# Substitutions in a minibinder against a DNA-repair methyltransferase

The target is methylated-DNA--[protein]-cysteine S-methyltransferase from Pseudomonadota: MPMPPAPPVQARWIATGHPEVTVSWGWCASPVGPMLLAWIGRELVFLGFKGILSRDYAVAELRSQWPSAPLQEQAQEASRWRALVFAHNCVEPLAVCLYGSPFQLRVWQALGHIAPGTRISYGQLATRMGAPGAARAVGSAIGANPLSWLLPCHRVIRANGQLGQYRWGSRIKAQLLAAEDLACSH

The starting design is a 65-residue minibinder: MDIEEILDELLKEAKEKGIAILTKDGYTFRVSMYRDPDNDNPIEVVVAMKTPDGEFETLDELYLF

Predicted complex (target, then binder):
């Protein structure tokens, strides 16, 4: 079965630092391989993929995002989040919370406006943000996106049409884009 | 052959030395780690495998933060 479209998100954008609270996390299945989720209460705070490396490397990426927080594995709850992320015909927004610098938050907000089945360049995104010439800094912020898939960093590519890098590997980036192309071709 | 075990060993070595190569069961893998000298993050990781031509072909590229 093709990958369903990502649900819309209801996002909170926090520039005042990461809270020192327990972060729940777990692995679940996805059409592109194992997916790593983390949440606080009823809000997702992290979505990543295993990729070509072992699961330990993806967990290390979660740890790097939350270096001071206790991490508590909750495997059954990750499966419930998976059902919401991949719900077919879901109209209810998925609650998420993003923590980052003011610049990162601006970039991640701009990502949310890129429609599925489309691609834009790093320079085009920088221009949309009112920061032409900042494509390198935009690329760095895109790579640090804590909510892969839901904030569509995979839709930002190089101006020459090459995919560019992806935090979880360029192969997964290609798979996500292909799944959206298939879903949008009717 | 357990490719994840091979890559895990290569990543440990590349983290220390910047690059690691291993040949197992007739296949040669290379992991390279690149770091901007002015920046500790992100680390670019390139995973490659040797083709019959003797050249390395990139299998994947990713970041570590």
């Amino acid at each position: 079965m093709p990958m369903p479209p990502a649900p819309p998100v209801q996002a909170r954008w926090i520039a005042t630092g990461h809270p020192e609270v327990t972060v729940s996390w777990g692995w679940c299945a996805s059409p592109v391989g194992p997916m790593l989720l983390a949440w606080i209460g009823r809000e997702l705070v992290f979505l990543g993929f295993k990729g070509i490396l072992s699961r330990d490397y993806a967990v290390a990426e979660l740890r790097s995002q939350w270096p001071s927080a206790p991490l508590q594995e909750q495997a059954q709850e990750a499966s419930r989040w998976r059902a919401l992320v991949f719900a077919h015909n879901c109209v209810e927004p998925l609650a998420v919370c993003l923590y980052g610098s003011p610049f990162q938050l601006r970039v991640w907000q701009a990502l949310g406006h890129i429609a599925p089945g489309t691609r834009i360049s790093y320079g085009q995104l920088a221009t949309r943000m009112g920061a032409p010439g900042a494509a390198r800094a935009v690329g760095s912020a895109i790579g640090a996106n804590p909510l892969s898939w839901l904030l569509p960093c995979h839709r930002v590519i190089r101006a020459n049409g090459q995919l560019g890098q992806y935090r979880w590997g360029s192969r997964i980036k290609a798979q996500l884009l292909a799944a959206e192309d298939l879903a949008c071709s009717h | 052959m357990d490719i994840e075990e091979i890559l895990d060993e290569l990543l440990k070595e590349a983290k220390e030395k910047g690059i690691a190569i291993l040949t197992k069961d007739g296949y040669t893998f290379r992991v390279s780690m690149y770091r901007d000298p002015d920046n500790d993050n992100p680390i670019e990781v390139v995973v490659a495998m040797k083709t019959p031509d003797g050249e390395f072909e990139t299998l994947d590229e990713l970041y570590l933060f």

The site on the target includes a loop bearing Lys50, Ile52, Leu53 and Ser54, helical residues such as Tyr57 and Glu61, a helical face from Arg136 to Ala144, and the stretch from Gly164 to Arg171. All structures and changes in binding here are computed predictions, not measurements. Each round substitutes one binder residue in the reference, the best design so far.

## Round 1: leucine 11 to phenylalanine

Leu11, in the binder's first helix, rests against the target's Leu53 and Tyr57. The phenylalanine form is predicted to perform about as well as the reference, which stays. The ring meets the same residues, so this hydrophobic patch seems to accept extra bulk without rewarding it.

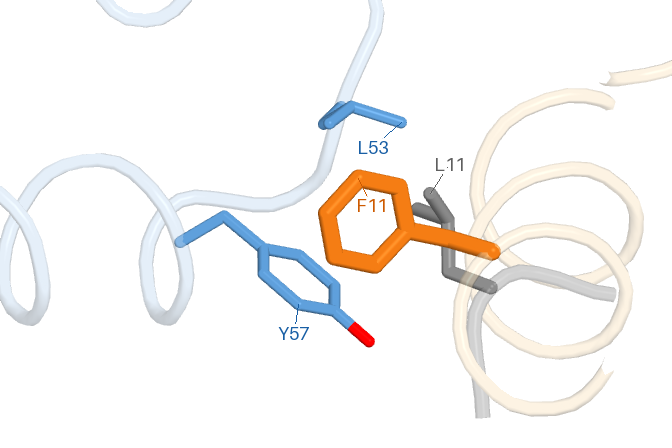
Leucine 11 to phenylalanine beside target Leu53 and Tyr57, with the old side chain gray, the new one orange and target residues blue. The close-ups each come from a single predicted structure, whose polar contacts are dashed; the discussion ignores those that don't recur across predictions.

## Round 2: glutamate 44 to tyrosine

Glu44, on the binder's third strand, lies against target Gln165 and hydrogen-bonds to it. Tyrosine is predicted to make little difference to binding and is not kept. It retains the packing without the hydrogen bond, suggesting that this bond is dispensable.

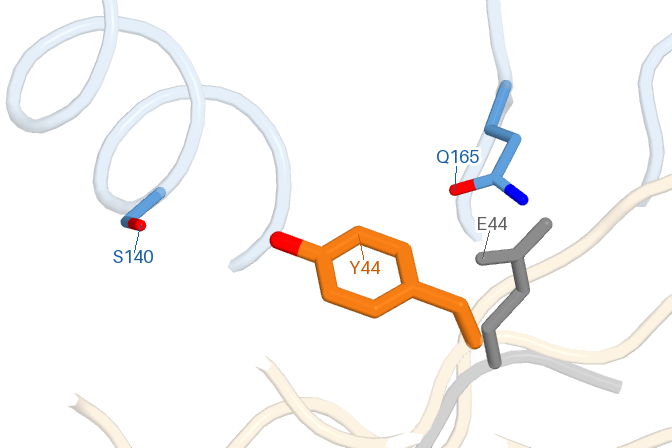
Glutamate 44 to tyrosine, with target Ser140 and Gln165.

## Round 3: leucine 62 to aspartate

Leu62, on the binder's fourth strand, contacts target Leu53. With aspartate, the modelled binder engages the target far less readily, and the reference stands. No reliable pose emerges. A carboxylate is costly to strip of water and probably cannot replace one leucine meeting another.

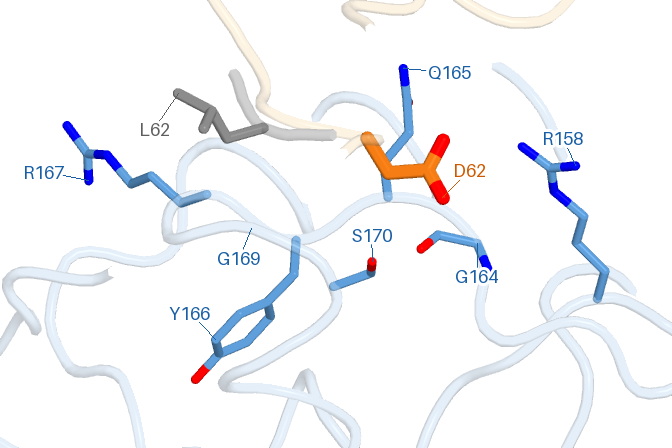
Leucine 62 to aspartate, with target Arg158, Gly164 to Arg167, Gly169 and Ser170.

## Round 4: aspartate 40 to proline

Asp40 sits in a binder loop and has no lasting contact with the target. Predicted binding moves upward with proline, and this design becomes the reference. Pro40 makes no steady contact either, but neighboring Asn39 gains a hydrogen bond to target Ser140, and binder Asp8 switches from target Ser54 to Tyr57. Proline restricts the backbone, so it may hold the loop in a useful shape.

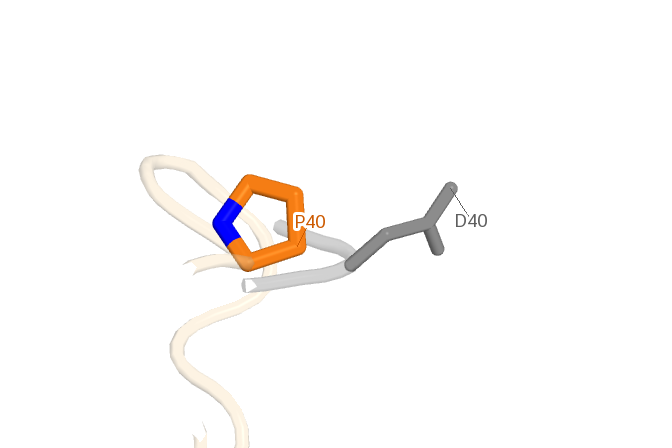
Aspartate 40 to proline, with no target residue near enough to draw.

## Round 5: leucine 64 to tyrosine

The binder's Leu64, on the fourth strand, only grazes the target's Leu53, Tyr57 and Glu61. With tyrosine, the modelled complex seems far more loosely bound, so leucine stays. The variant cannot be placed with confidence. Such light contacts hardly explain this, though leucine may have a shape that the binder's fold or the interface needs.

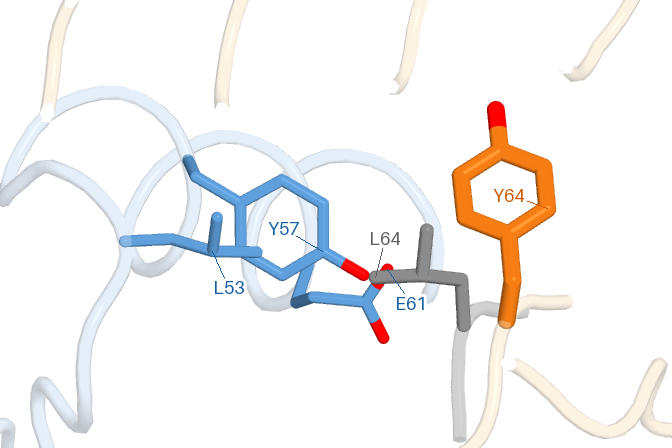
Leucine 64 to tyrosine, with target Leu53, Tyr57 and Glu61.

## Round 6: glutamate 4 to proline

Glu4, early in the binder's first helix, forms a salt bridge with target Lys50 and leans on Leu53 and Ser54. For predicted binding, proline is strongly detrimental and is dropped. It still touches Leu53 and Ser54 but cannot pair with the lysine. The missing charge is a likely cause, although proline may also disturb the helix.

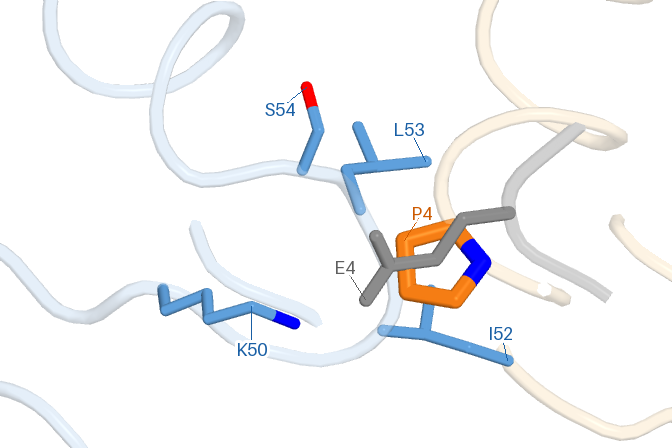
Glutamate 4 to proline, with target Lys50, Ile52, Leu53 and Ser54.

## Round 7: glutamate 61 to serine

The binder's Glu61, on the fourth strand, makes a salt bridge with target Arg158, lies against Gln165 and hydrogen-bonds through its backbone to Ser170. The serine form is predicted to perform worse than the reference and is set aside. Only the backbone-to-backbone bond with Ser170 survives at this position, suggesting that the strand sits less snugly.

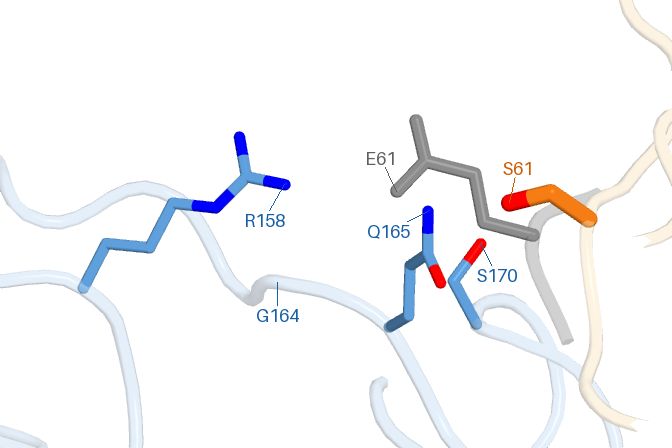
Glutamate 61 to serine, with target Arg158, Gly164, Gln165 and Ser170.

## Round 8: glutamate 61 to aspartate

Aspartate shortens the same binder side chain, which reaches target Arg158 and Gln165, while keeping its charge. The prediction is sharply reduced binding, so glutamate remains. Asp61 holds neither partner and retains only the backbone pairing with Ser170. Negative charge alone is apparently insufficient, and a polar group so near the main chain may interfere with its fit.

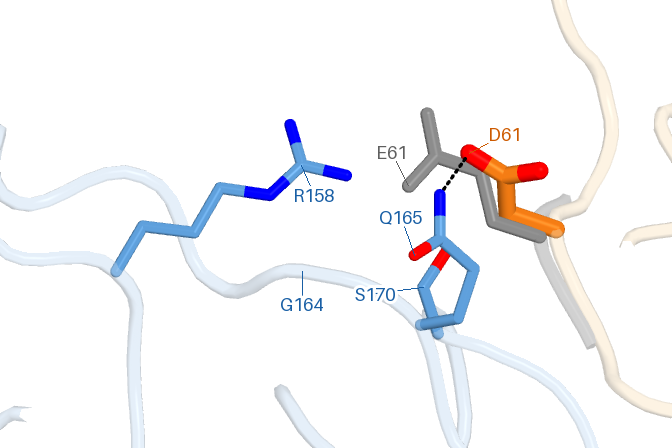
Glutamate 61 to aspartate, with target Arg158, Gly164, Gln165 and Ser170.

## Round 9: isoleucine 43 to serine

Ile43, on the binder's third strand, has no consistent contact with the target. With serine, the binder is expected to bind less readily, and the reference is unchanged. Ser43 also stays clear of the target, while binder Leu7 and Leu11 lose touch with target Leu53. The effect looks indirect: isoleucine suits a strand and may support the fold that positions the helix.

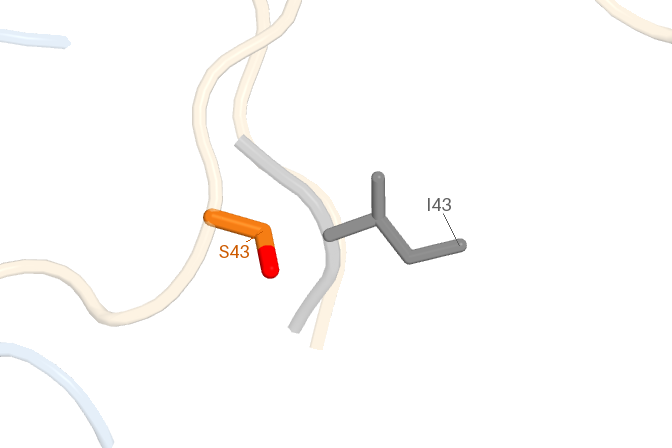
Isoleucine 43 to serine, with no target residue within drawing range.

## Round 10: leucine 64 to glutamine

Glutamine puts a polar amide where binder Leu64 brushes target Leu53, Tyr57 and Glu61. Predicted binding falls steeply, and the substitution is discarded. Again there is no dependable pose. Since both a large aromatic and a flexible polar residue fare badly, this position may need a compact, nonpolar side chain.

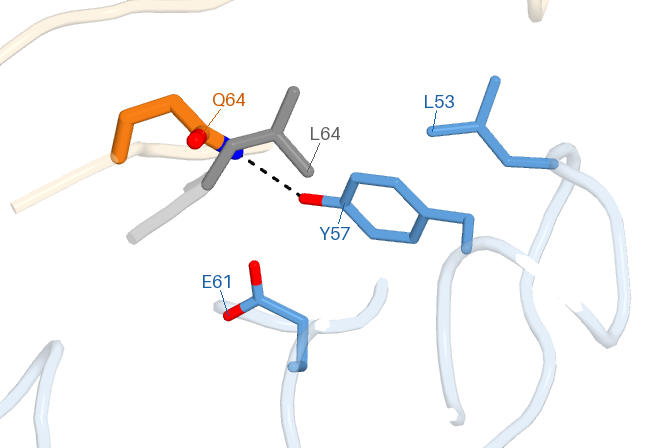
Leucine 64 to glutamine, with target Leu53, Tyr57 and Glu61.

## Round 11: phenylalanine 65 to serine

Phe65, the binder's C-terminal residue, lays its ring against target Gly143, Ala144 and Arg167, and its backbone hydrogen-bonds to target Glu61. With serine, the modelled complex seems more tightly bound, and this becomes the reference, with Pro40 carried along.

Ser65 keeps the backbone bond and adds hydrogen bonds to the target's Glu61 and Ser64. Meanwhile binder Pro42 settles onto target Gly143, and binder Asn39 trades its bond to target Ser140 for contact with Ala137. The hydroxyl suits its polar neighbors, and removing the ring may let the binder's loop approach the target helix.

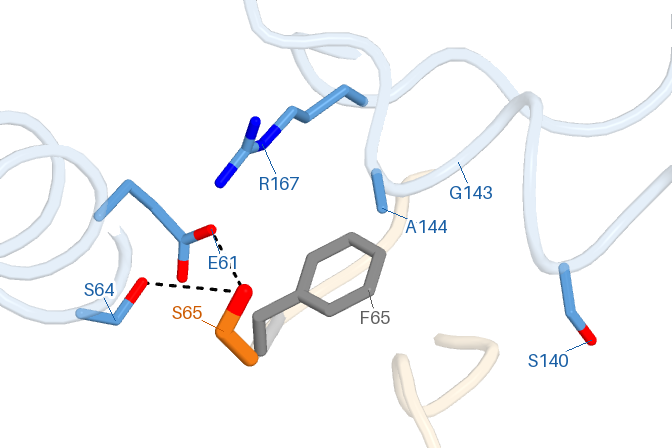
Phenylalanine 65 to serine, with target Glu61, Ser64, Ser140, Gly143, Ala144 and Arg167.

## Round 12: glutamate 4 to proline, with Ser65 present

In the new reference, binder Glu4 still pairs with target Lys50. Proline is again highly detrimental to predicted binding and is not adopted. Pro4 touches target Leu53 and Ser54, but the salt bridge is gone, and binder Asp36, Asn39 and Pro42 lose contacts with the target helix. A change at this end may shift the whole binder.

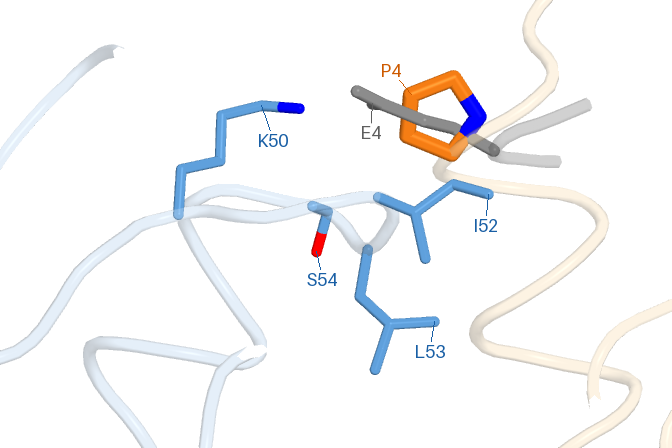
Glutamate 4 to proline, with target Lys50, Ile52, Leu53 and Ser54.

## Round 13: glutamate 61 to serine, with Ser65 present

Binder Glu61 now pairs its backbone with target Tyr166, in addition to its contacts with Arg158, Gln165 and Ser170. The serine form is predicted to perform far worse than the reference, which holds. Ser61 hydrogen-bonds to Gln165 and keeps the Ser170 pairing, but loses Arg158 and Tyr166. The new bond apparently cannot compensate for a less well seated strand.

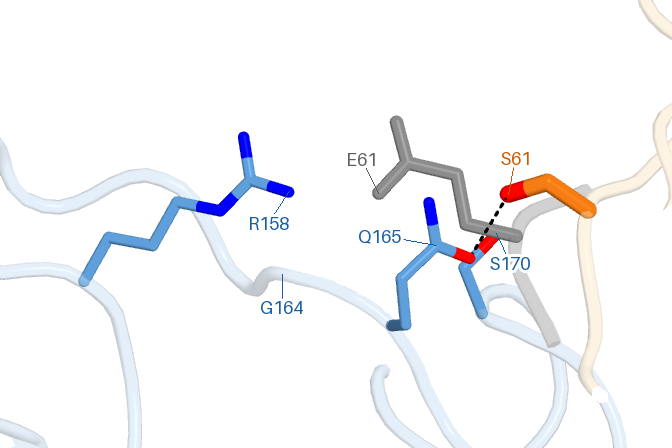
Glutamate 61 to serine, with target Arg158, Gly164, Gln165 and Ser170.

## Round 14: asparagine 39 to leucine

Asn39, in the binder's loop, sits against target Ala137. Leucine is predicted to reduce binding greatly and is left out. The model finds no convincing placement, which the old contact does not explain. Asparagine readily adopts turn conformations, so it may be shaping the loop in a way leucine cannot.

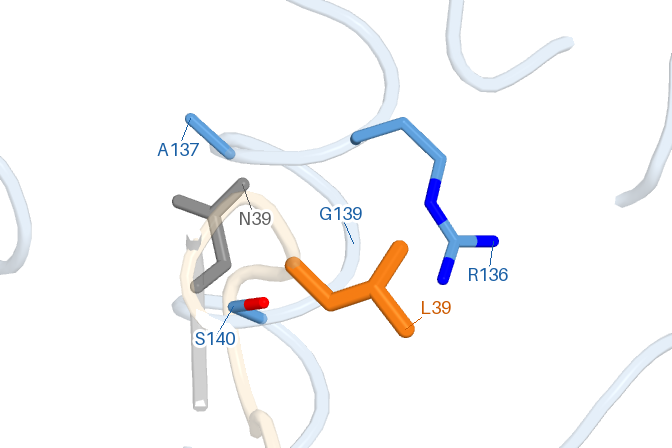
Asparagine 39 to leucine, with the variant laid onto the earlier design's pose beside target Arg136, Ala137, Gly139 and Ser140.

## Round 15: aspartate 36 to glutamine

Asp36, in the same binder loop, forms a salt bridge with target Arg136. With glutamine, the binder is predicted to bind much less readily, so aspartate stays. Gln36 finds no stable partner. Binder Asp38 takes over the arginine, while Asn39 and Pro42 lose their packing against the target helix. The original ion pair probably keeps the loop in register.

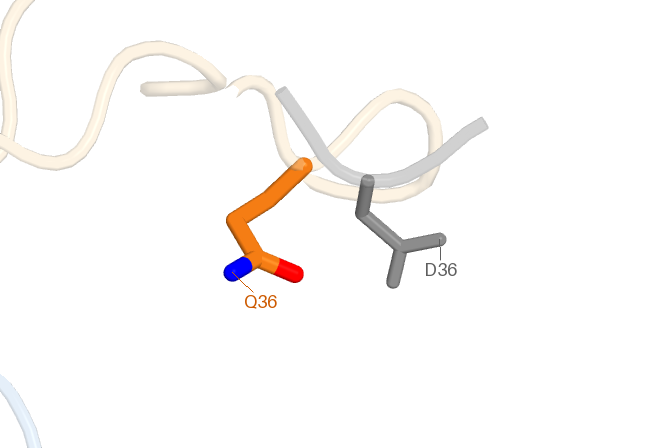
Aspartate 36 to glutamine, with the old binder laid onto the new pose and no target residue close enough to draw.

## Round 16: glutamate 61 to valine

Valine offers a nonpolar, branched side chain where binder Glu61 meets target Arg158, Gln165, Tyr166 and Ser170. Predicted binding heads sharply downward, and the reference is retained. Val61 preserves only the backbone pairing with Ser170, and the binder's loop again loses contacts with the target helix. Branching next to the backbone may crowd this spot.

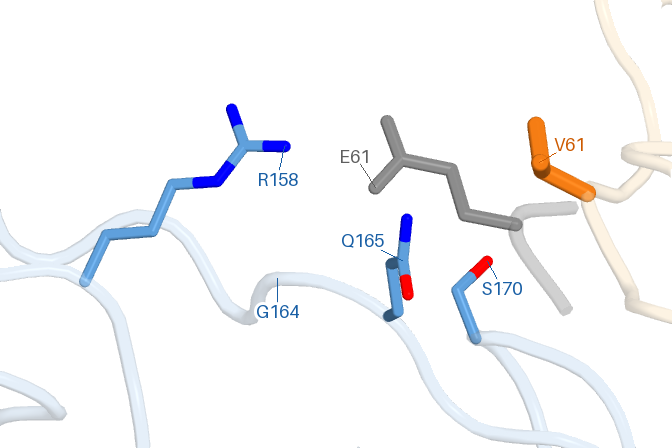
Glutamate 61 to valine, with target Arg158, Gly164, Gln165 and Ser170.

## Round 17: glutamate 61 to alanine

Alanine trims binder Glu61 to a methyl group, removing the carboxylate that pairs with target Arg158. The modelled complex seems more tightly bound, and this design becomes the reference.

Ala61 keeps the contact with target Gln165 and all the backbone bonds to Tyr166 and Ser170, while binder Val45 gains a backbone hydrogen bond to Gln165. The salt bridge is therefore dispensable in the model. What glutamate and alanine share, and serine, aspartate and valine lack, is a first side-chain carbon with neither a branch nor a polar group directly attached. That may be what lets the backbones meet closely.

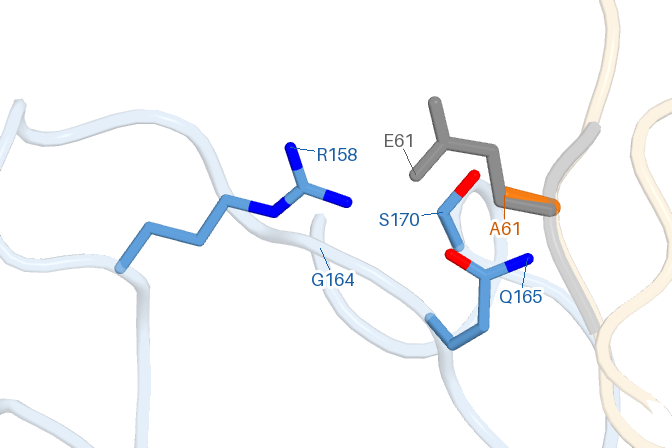
Glutamate 61 to alanine, with target Arg158, Gly164, Gln165 and Ser170.

## The resulting design

The best design carries aspartate 40 to proline, phenylalanine 65 to serine and glutamate 61 to alanine. It is predicted to bind far better than the starting design, and its interface is modelled with confidence.

Its sequence is: MDIEEILDELLKEAKEKGIAILTKDGYTFRVSMYRDPDNPNPIEVVVAMKTPDGEFETLDALYLS

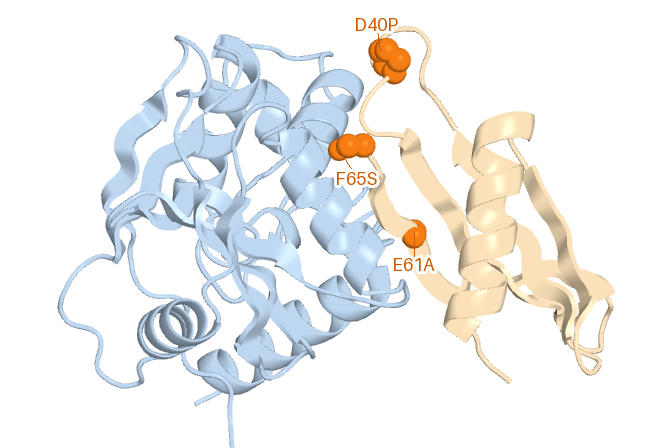
The whole final complex, with the target pale blue, the binder pale orange and side chains that differ from the start as orange spheres.

## What this target wants from a binder

The predictions favor a binder strand seated closely against target Gln165 to Arg171. Binder Asp60 and Tyr63, neither varied here, supply hydrogen bonds and packing. Position 61 does best as alanine, preserving the backbone bonds. Leucine is preferred at 62 and 64, and a small polar serine at 65, facing target Glu61.

On one flank, the models favor hydrophobic binder residues at 7 and 11 against the target's Ile52, Leu53 and Tyr57 patch, with Glu4 paired to target Lys50. On the other, they favor Asp36 paired to target Arg136, with binder Asn39 and Pro42 along the target helix and Pro40 and Ile43 probably supporting the shape. Binder positions 11 and 44 tolerate an aromatic ring without gain.

The predictions argue against proline at binder position 4, removing the charge at 36, leucine at 39, serine at 43, aspartate at 62, tyrosine or glutamine at 64, and short polar or branched side chains at 61.